User: The target is an IS110 family transposase from Rhizobium, possibly just one domain of it. What site does this 66-residue minibinder cover?

Target: MQGKVSFEEDAMPVVYAGVDVSKEWLDVHLHPLGESRRFSNDKTGIRQLKRLLARHRPKSIVMEATGKFHRPAHRSLWLDGFAVAVIDPLRARMFARACGYLAKTDRLDARFLALLAESLRPPAD

Starting binder: SAAEIARLIRLIRRHYRAGDTDLAMRYFHQLRRVLDREERAGRLSAREVGAIYAGLFEALREDQNQ

Predicted starting complex, target first:
Amino acid sequence: MQGKVSFEEDAMPVVYAGVDVSKEWLDVHLHPLGESRRFSNDKTGIRQLKRLLARHRPKSIVMEATGKFHRPAHRSLWLDGFAVAVIDPLRARMFARACGYLAKTDRLDARFLALLAESLRPPAD
Amino acid sequence: SAAEIARLIRLIRRHYRAGDTDLAMRYFHQLRRVLDREERAGRLSAREVGAIYAGLFEALREDQNQ
Repeated sequence: MQGKVSFEEDAMPVVYAGVDVSKEWLDVHLHPLGESRRFSNDKTGIRQLKRLLARHRPKSIVMEATGKFHRPAHRSLWLDGFAVAVIDPLRARMFARACGYLAKTDRLDARFLALLAESLRPPAD
Repeated sequence: SAAEIARLIRLIRRHYRAGDTDLAMRYFHQLRRVLDREERAGRLSAREVGAIYAGLFEALREDQNQ
């Protein structure tokens, strides 16, 4: 017989994050929470991004490689111990095509990157 | 056929490593068509198709790190 109150009230859904990086912006989606945010791609925006991620503690974070624009955010997250994986655009597009997701542009949005984080759970880079 | 799938996977990986983005995607599209055909024909289950994709994506991840 279980004699203790369960602590399963901490059983919130496992959160996965996608971060879509451009020259000017960090677009973030938290799945399955459905929250999307946009931060500047600079020190201020990266700090805001880390604050959001620390609050939700995603199990996996996927960021698409965007030439060099993703590197400051990736480095900052890595230094703070976040489990962030960087996926190249070709592998991301192949996955999108395999699961029937069609992007309107050559780049995939943060929502899809969060779904990719859940589905593939790529090792952190 | 299994030989055709294996060949397409090798071609996808080769061109992925070489940075030949258009060719890698074209062979990937061919792989998708073959897998769809094999599944419709009952020669592969949906689970087996999923496993083939998963194996490919893991292999490409490893190729990215090389």

Model: A mostly helical patch, where the target's hydrophobic Leu90, Met94, Phe95 and Ala98 lie among Arg91, Arg93 and Arg97, with Asp88 on an adjoining loop. All three binder helices contribute contacts. The structures and the effects of edits are computed, with outcomes drawn from interface scores rather than experiments.

User: What do the binder edits A24S, M25F and L60E do in the first round?

Model: The variant scores below the start. On helix 2, Ala24 grazes the target and Met25 rests on its Arg93 and Met94, while Leu60 on helix 3 meets its Arg91. Glutamate might seem to suit that arginine, but the variant has no reliable pose, so its contacts are unknown.

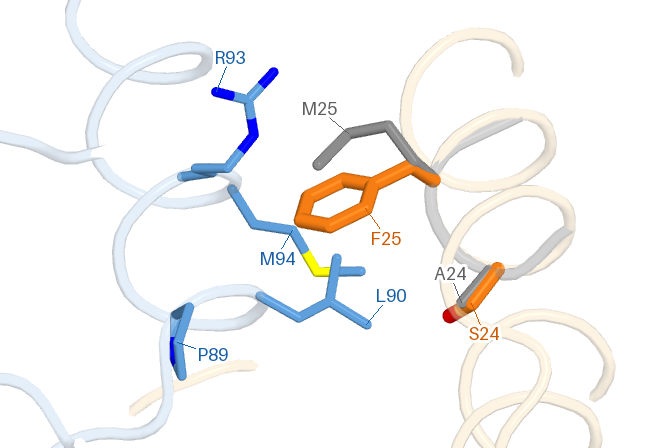
Overlay of M25F and A24S near target Leu90, Arg93 and Met94, with old side chains gray, new ones orange and target residues blue. These views use one predicted model apiece and draw its polar contacts as dashes; the text goes by what most predictions agree on, which may be fewer bonds.

User: What about M25W, F28A and L60V?

Model: This also scores below the start. Phe28 on helix 2 covers the target's Met94 and Ala98. Alanine removes that ring, and a bulkier residue at 25 may not compensate, though the new placement is uncertain.

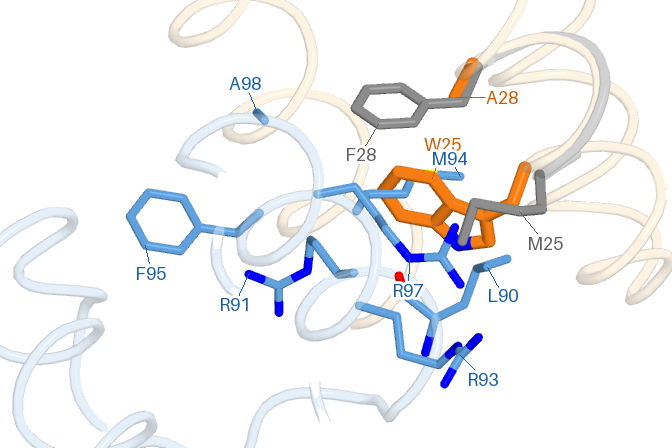
Overlay of M25W and F28A near target Arg93, Met94 and Ala98.

User: And R47A with G50R?

Model: The pair scores below the start. Neither helix 3 position touches the target consistently beforehand, and no dependable pose emerges afterward, so the contacts don't explain the result.

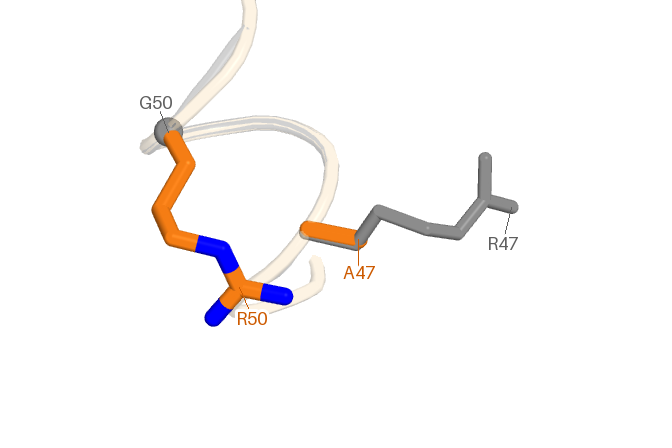
Overlay of G50R and R47A, with no target residue near enough to draw.

User: How do Y16R and R61K fare?

Model: They score below the start, with no clear placement. Tyr16 on helix 1 hydrogen-bonds to the target's Asp88 and lies against its Leu90, while Arg61 on helix 3 touches its Arg91 and Pro123. Arginine could pair with Asp88, but may be a poor substitute for the ring's packing.

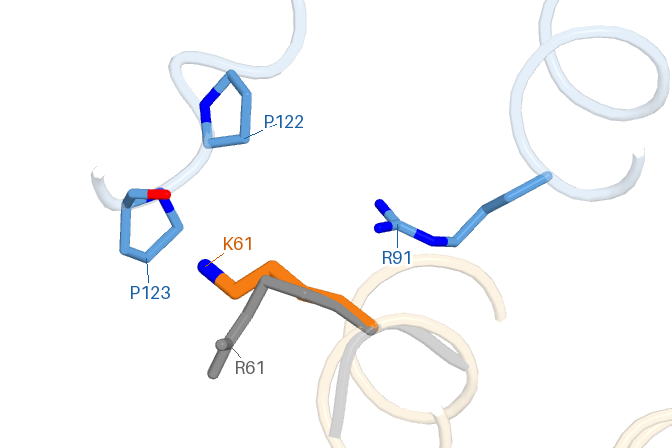
Overlay of R61K near target Arg91, Pro122 and Pro123.

User: What happens with I12V and F28M?

Model: The design scores below the start. Ile12 on helix 1 and Phe28 both press against the target's Met94. The replacements stay hydrophobic but are smaller and may cover it less well, though there is no trustworthy pose to check.

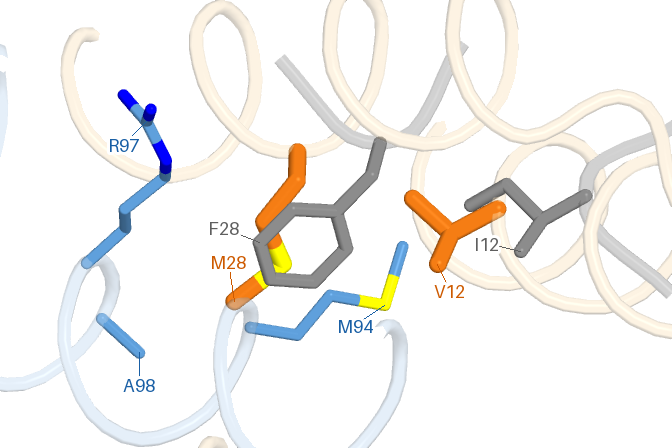
F28M and I12V beside target Met94, Arg97 and Ala98.

User: And A18E with R61E?

Model: Together they score below the start. Ala18 on helix 1 has no stable target contact. Reversing the charge at 61 looks attractive beside the target's Arg91, but the variant cannot be placed reliably, so no salt bridge can be claimed.

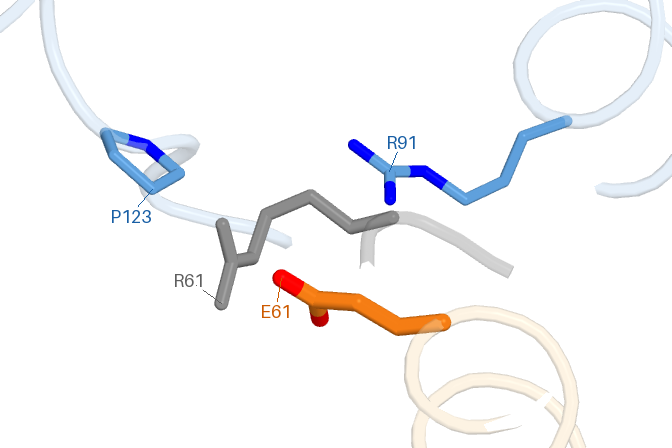
R61E beside target Arg91 and Pro123.

User: What does a round of R32G, Y53K and L60P give?

Model: A variant that scores below the start and has no settled pose. Arg32 on helix 2 meets the target's Arg97, Tyr53 on helix 3 its Ala98, and Leu60 its Arg91. All three side chains are replaced, and glycine and proline may also destabilize their helices.

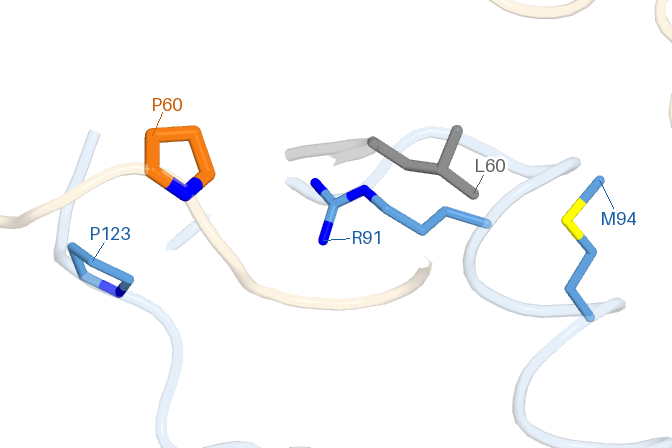
Overlay of L60P near target Arg91, Met94 and Pro123.

User: How about M25R, R32L and R61I?

Model: These score below the start too. The original residues lie against the target's Arg93, Arg97 and Arg91, respectively. Two edits remove positive charge, but M25R adds one near its Arg93 and Met94, a possible cost that the uncertain pose cannot confirm.

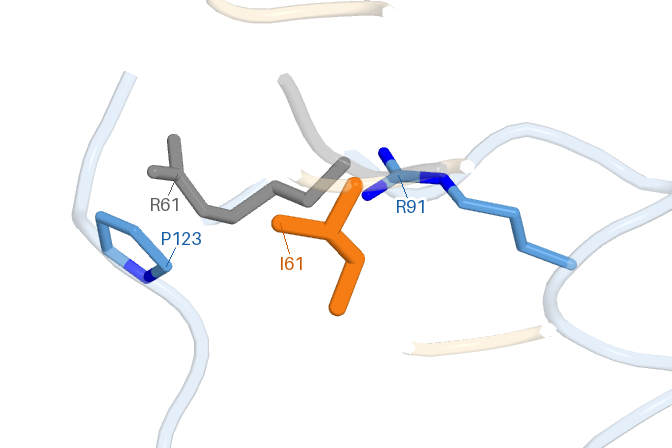
R61I beside target Arg91 and Pro123.

User: And I9L, T21Y and R32V?

Model: That combination scores below the start. Ile9 on helix 1 makes no lasting contact, Thr21 on helix 2 touches the target's Leu90, and Arg32 its Arg97. Tyrosine might be too bulky at 21, but without a dependable pose the cause stays open.

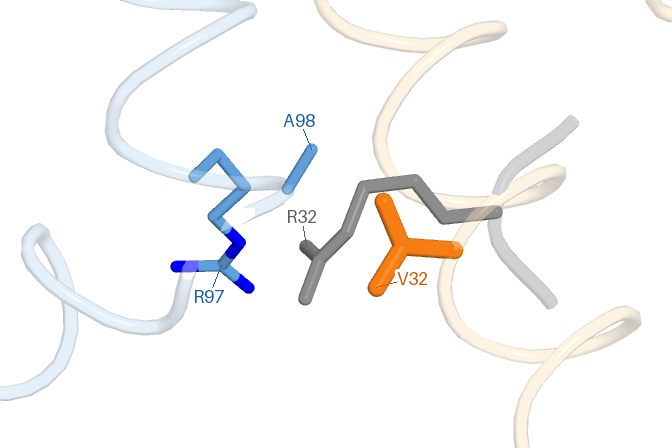
R32V beside target Arg97 and Ala98.

User: What comes of A24Y and Q64Y?

Model: The result scores below the start, its placement unresolved. Ala24 only brushes the target's Leu90 and Met94, and Gln64 on helix 3 hydrogen-bonds to its Arg91. Two large rings may crowd the interface or sacrifice that bond.

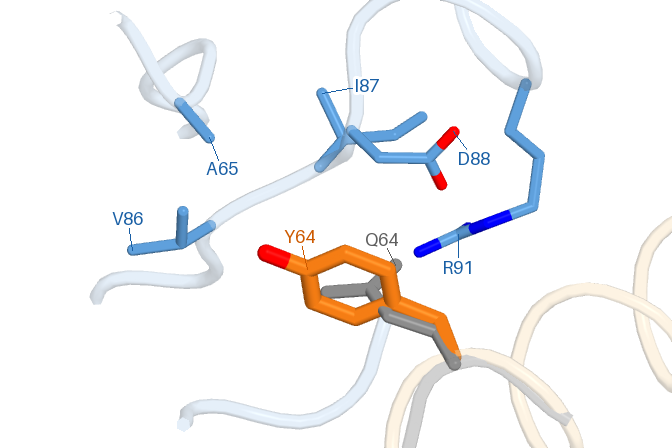
Overlay of Q64Y near target Ile87, Asp88 and Arg91.

User: What about T21L and L56Q?

Model: This scores far above the start and becomes the best design so far. Where Thr21 touches the target's Leu90, Leu21 reaches both Pro89 and Leu90, a nonpolar surface that plausibly suits leucine. On helix 3, Leu56 has no consistent contact, whereas Gln56 lies against the target's Met94.

The binder also shifts. Its Met25 leaves the target's Met94 and gains Pro89, its Phe28 gains Leu90 and Arg93, and its Gln64 loses the hydrogen bond to Arg91. Both edits carry forward, and neither can be credited alone.

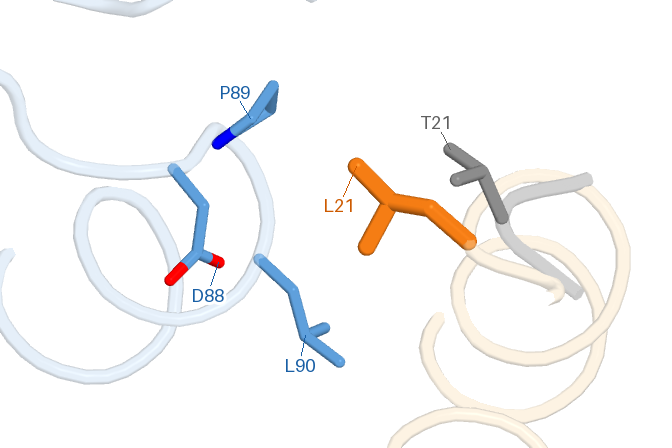
Overlay of T21L near target Asp88, Pro89 and Leu90.

User: From that design, what do Y16R and L60N do?

Model: They score far below the best design so far. There, Tyr16 hydrogen-bonds to the target's Asp88 and touches its Leu90 and Arg91, while Leu60 spans its Leu90, Arg91 and Met94. The variant has no reliable pose, perhaps because both replacements give up nonpolar packing.

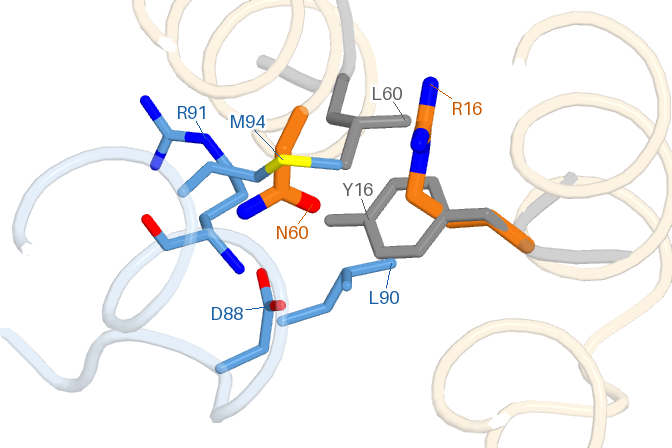
Overlay of Y16R and L60N near target Asp88, Leu90, Arg91 and Met94.

User: And Y16Q with R61D?

Model: This pair also scores far below the best design so far, with no clear placement. Arg61 sits close to the target's like-charged Arg91, so aspartate could ease repulsion. However, it is much shorter, and glutamine may not reproduce Tyr16's packing or its reach to the target's Asp88.

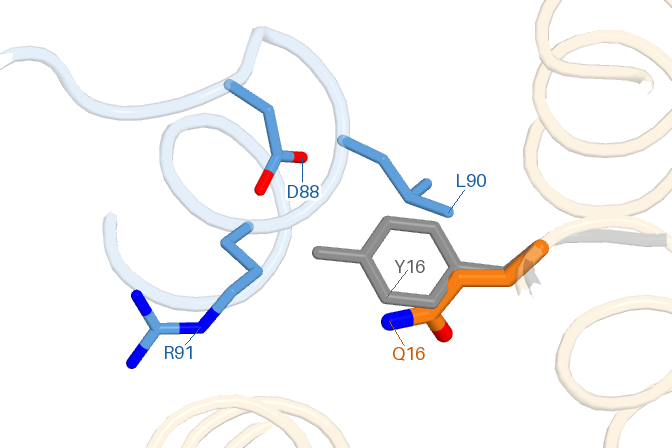
Overlay of Y16Q near target Asp88, Leu90 and Arg91.

User: How does a round of F28Y, G50R and R61E go?

Model: It scores far below the best design so far. Beforehand, Phe28 covers the target's Leu90, Arg93 and Met94, Gly50 skims its Ala98, and Arg61 leans on its Arg91. Arginine may fit poorly at 50, or the packing at 61 may be missed. The pose is uncertain, and no single edit can be blamed.

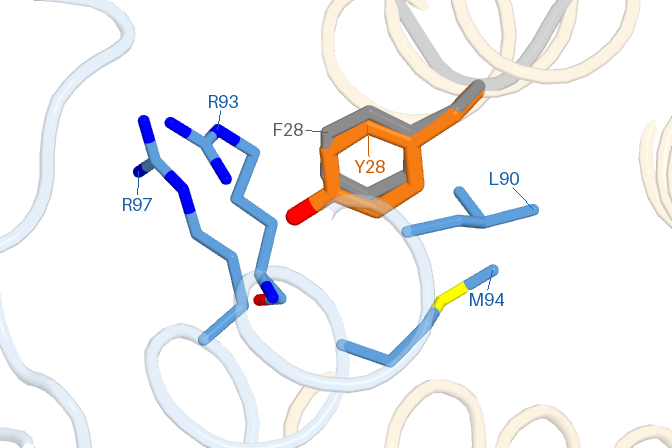
Overlay of F28Y near target Leu90, Arg93, Met94 and Arg97.

User: What about Y16Q and F28V?

Model: The variant scores far below the best design so far and cannot be placed with confidence. Both original rings rest on the target's Leu90, with Tyr16 also bonding to its Asp88 and Phe28 covering its Met94. Smaller side chains probably leave that surface underfilled.

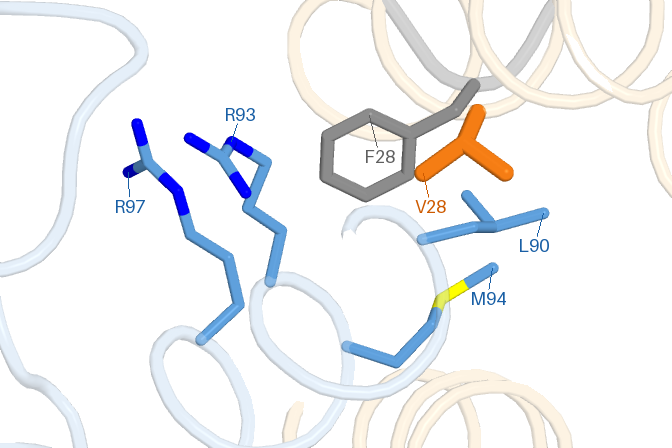
Overlay of F28V near target Leu90, Arg93 and Met94.

User: And F28Y, R32V and A59V?

Model: These score far above the best design so far, and all three carry forward. Tyr28 keeps phenylalanine's contacts with the target's Leu90, Arg93 and Met94, and adds packing and hydrogen bonds with its Arg97 and Asp106, as a ring tipped with a hydroxyl can. Val32 still touches the target's Arg97, without Arg32's like charge. Position 59 on helix 3 has no regular contact before or after. Elsewhere, the binder's His29 now meets the target's Asp106, and Gln64 regains its hydrogen bond to Arg91.

New bonds and less repulsion plausibly explain the gain. Yet F28Y and R32V each appear in an earlier losing combination, so the surrounding edits seem to matter.

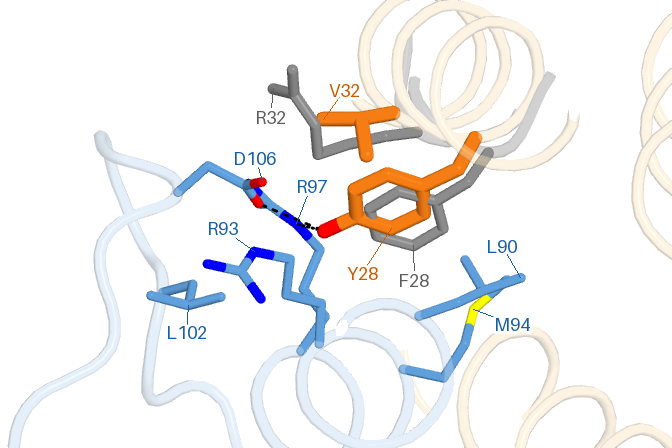
F28Y and R32V beside target Arg93, Met94, Arg97 and Asp106.

User: What do V32A and Y53D do from there?

Model: They score far below the best design so far, leaving no trustworthy pose. Val32 touches the target's Arg97, and Tyr53 lies across its Met94, Arg97 and Ala98. Both replacements are smaller, and any attraction between aspartate and Arg97 apparently fails to make up for lost packing.

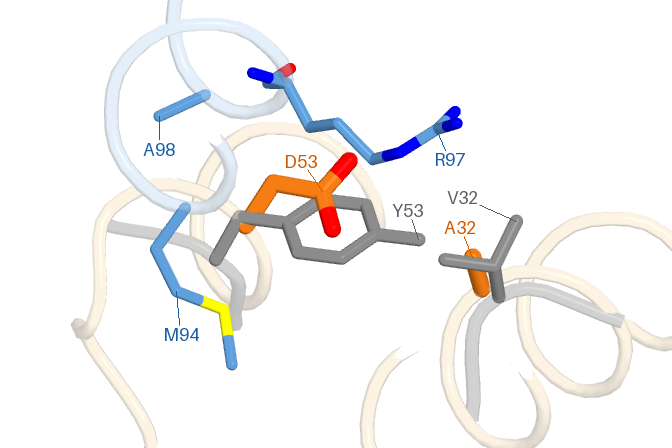
Overlay of Y53D and V32A near target Met94, Arg97 and Ala98.

User: And R47A with R61E?

Model: This scores far below the best design so far, again with an unresolved pose. Arg47 has no persistent target contact, while Arg61 rests against the target's Arg91 despite their shared charge. Every variant that replaces Arg61 loses, which suggests its packing matters, although it is never edited alone.

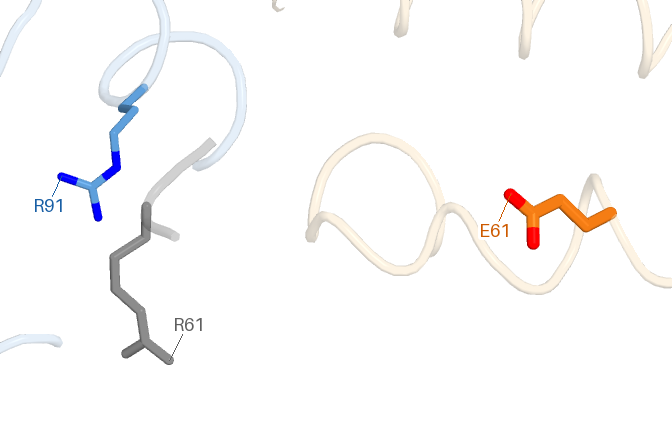
Overlay of R61E near target Arg91.

User: Which design is best overall?

Model: The one carrying T21L, F28Y, R32V, L56Q and A59V. It scores far above the start and its interface is confidently predicted, though whether it really binds is unknown.

Final binder: SAAEIARLIRLIRRHYRAGDLDLAMRYYHQLVRVLDREERAGRLSAREVGAIYAGQFEVLREDQNQ

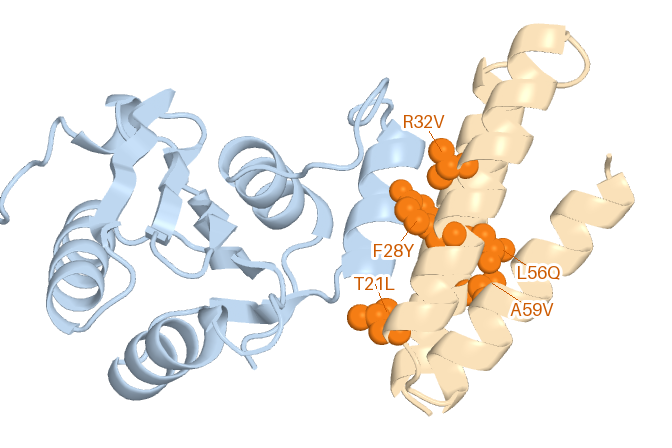
The whole final complex, with the target pale blue, the binder pale orange and side chains that differ from the start as orange spheres.

User: What does this target want from a binder?

Model: The predictions favor broad, mostly nonpolar cover of its helical patch. The binder's Leu21 and Met25 cover the target's Pro89, while Ile12, Tyr28, Tyr53, Gln56, Phe57 and Leu60 surround its Met94, with Phe57 also reaching its Phe95 and Leu120.

Around that core, they favor side chains that both pack and hydrogen-bond: Tyr16 to the target's Asp88, Tyr28 to its Arg97 and Asp106, and Gln64 to its Arg91. In this setting, an uncharged valine at 32 suits the target's Arg97.

They disfavor combinations that remove the binder's rings at 16, 28 or 53, replace Leu60, or trade Arg61 for an acid to complement the target's charge. Since every round combines edits, these preferences are inferences about positions working together.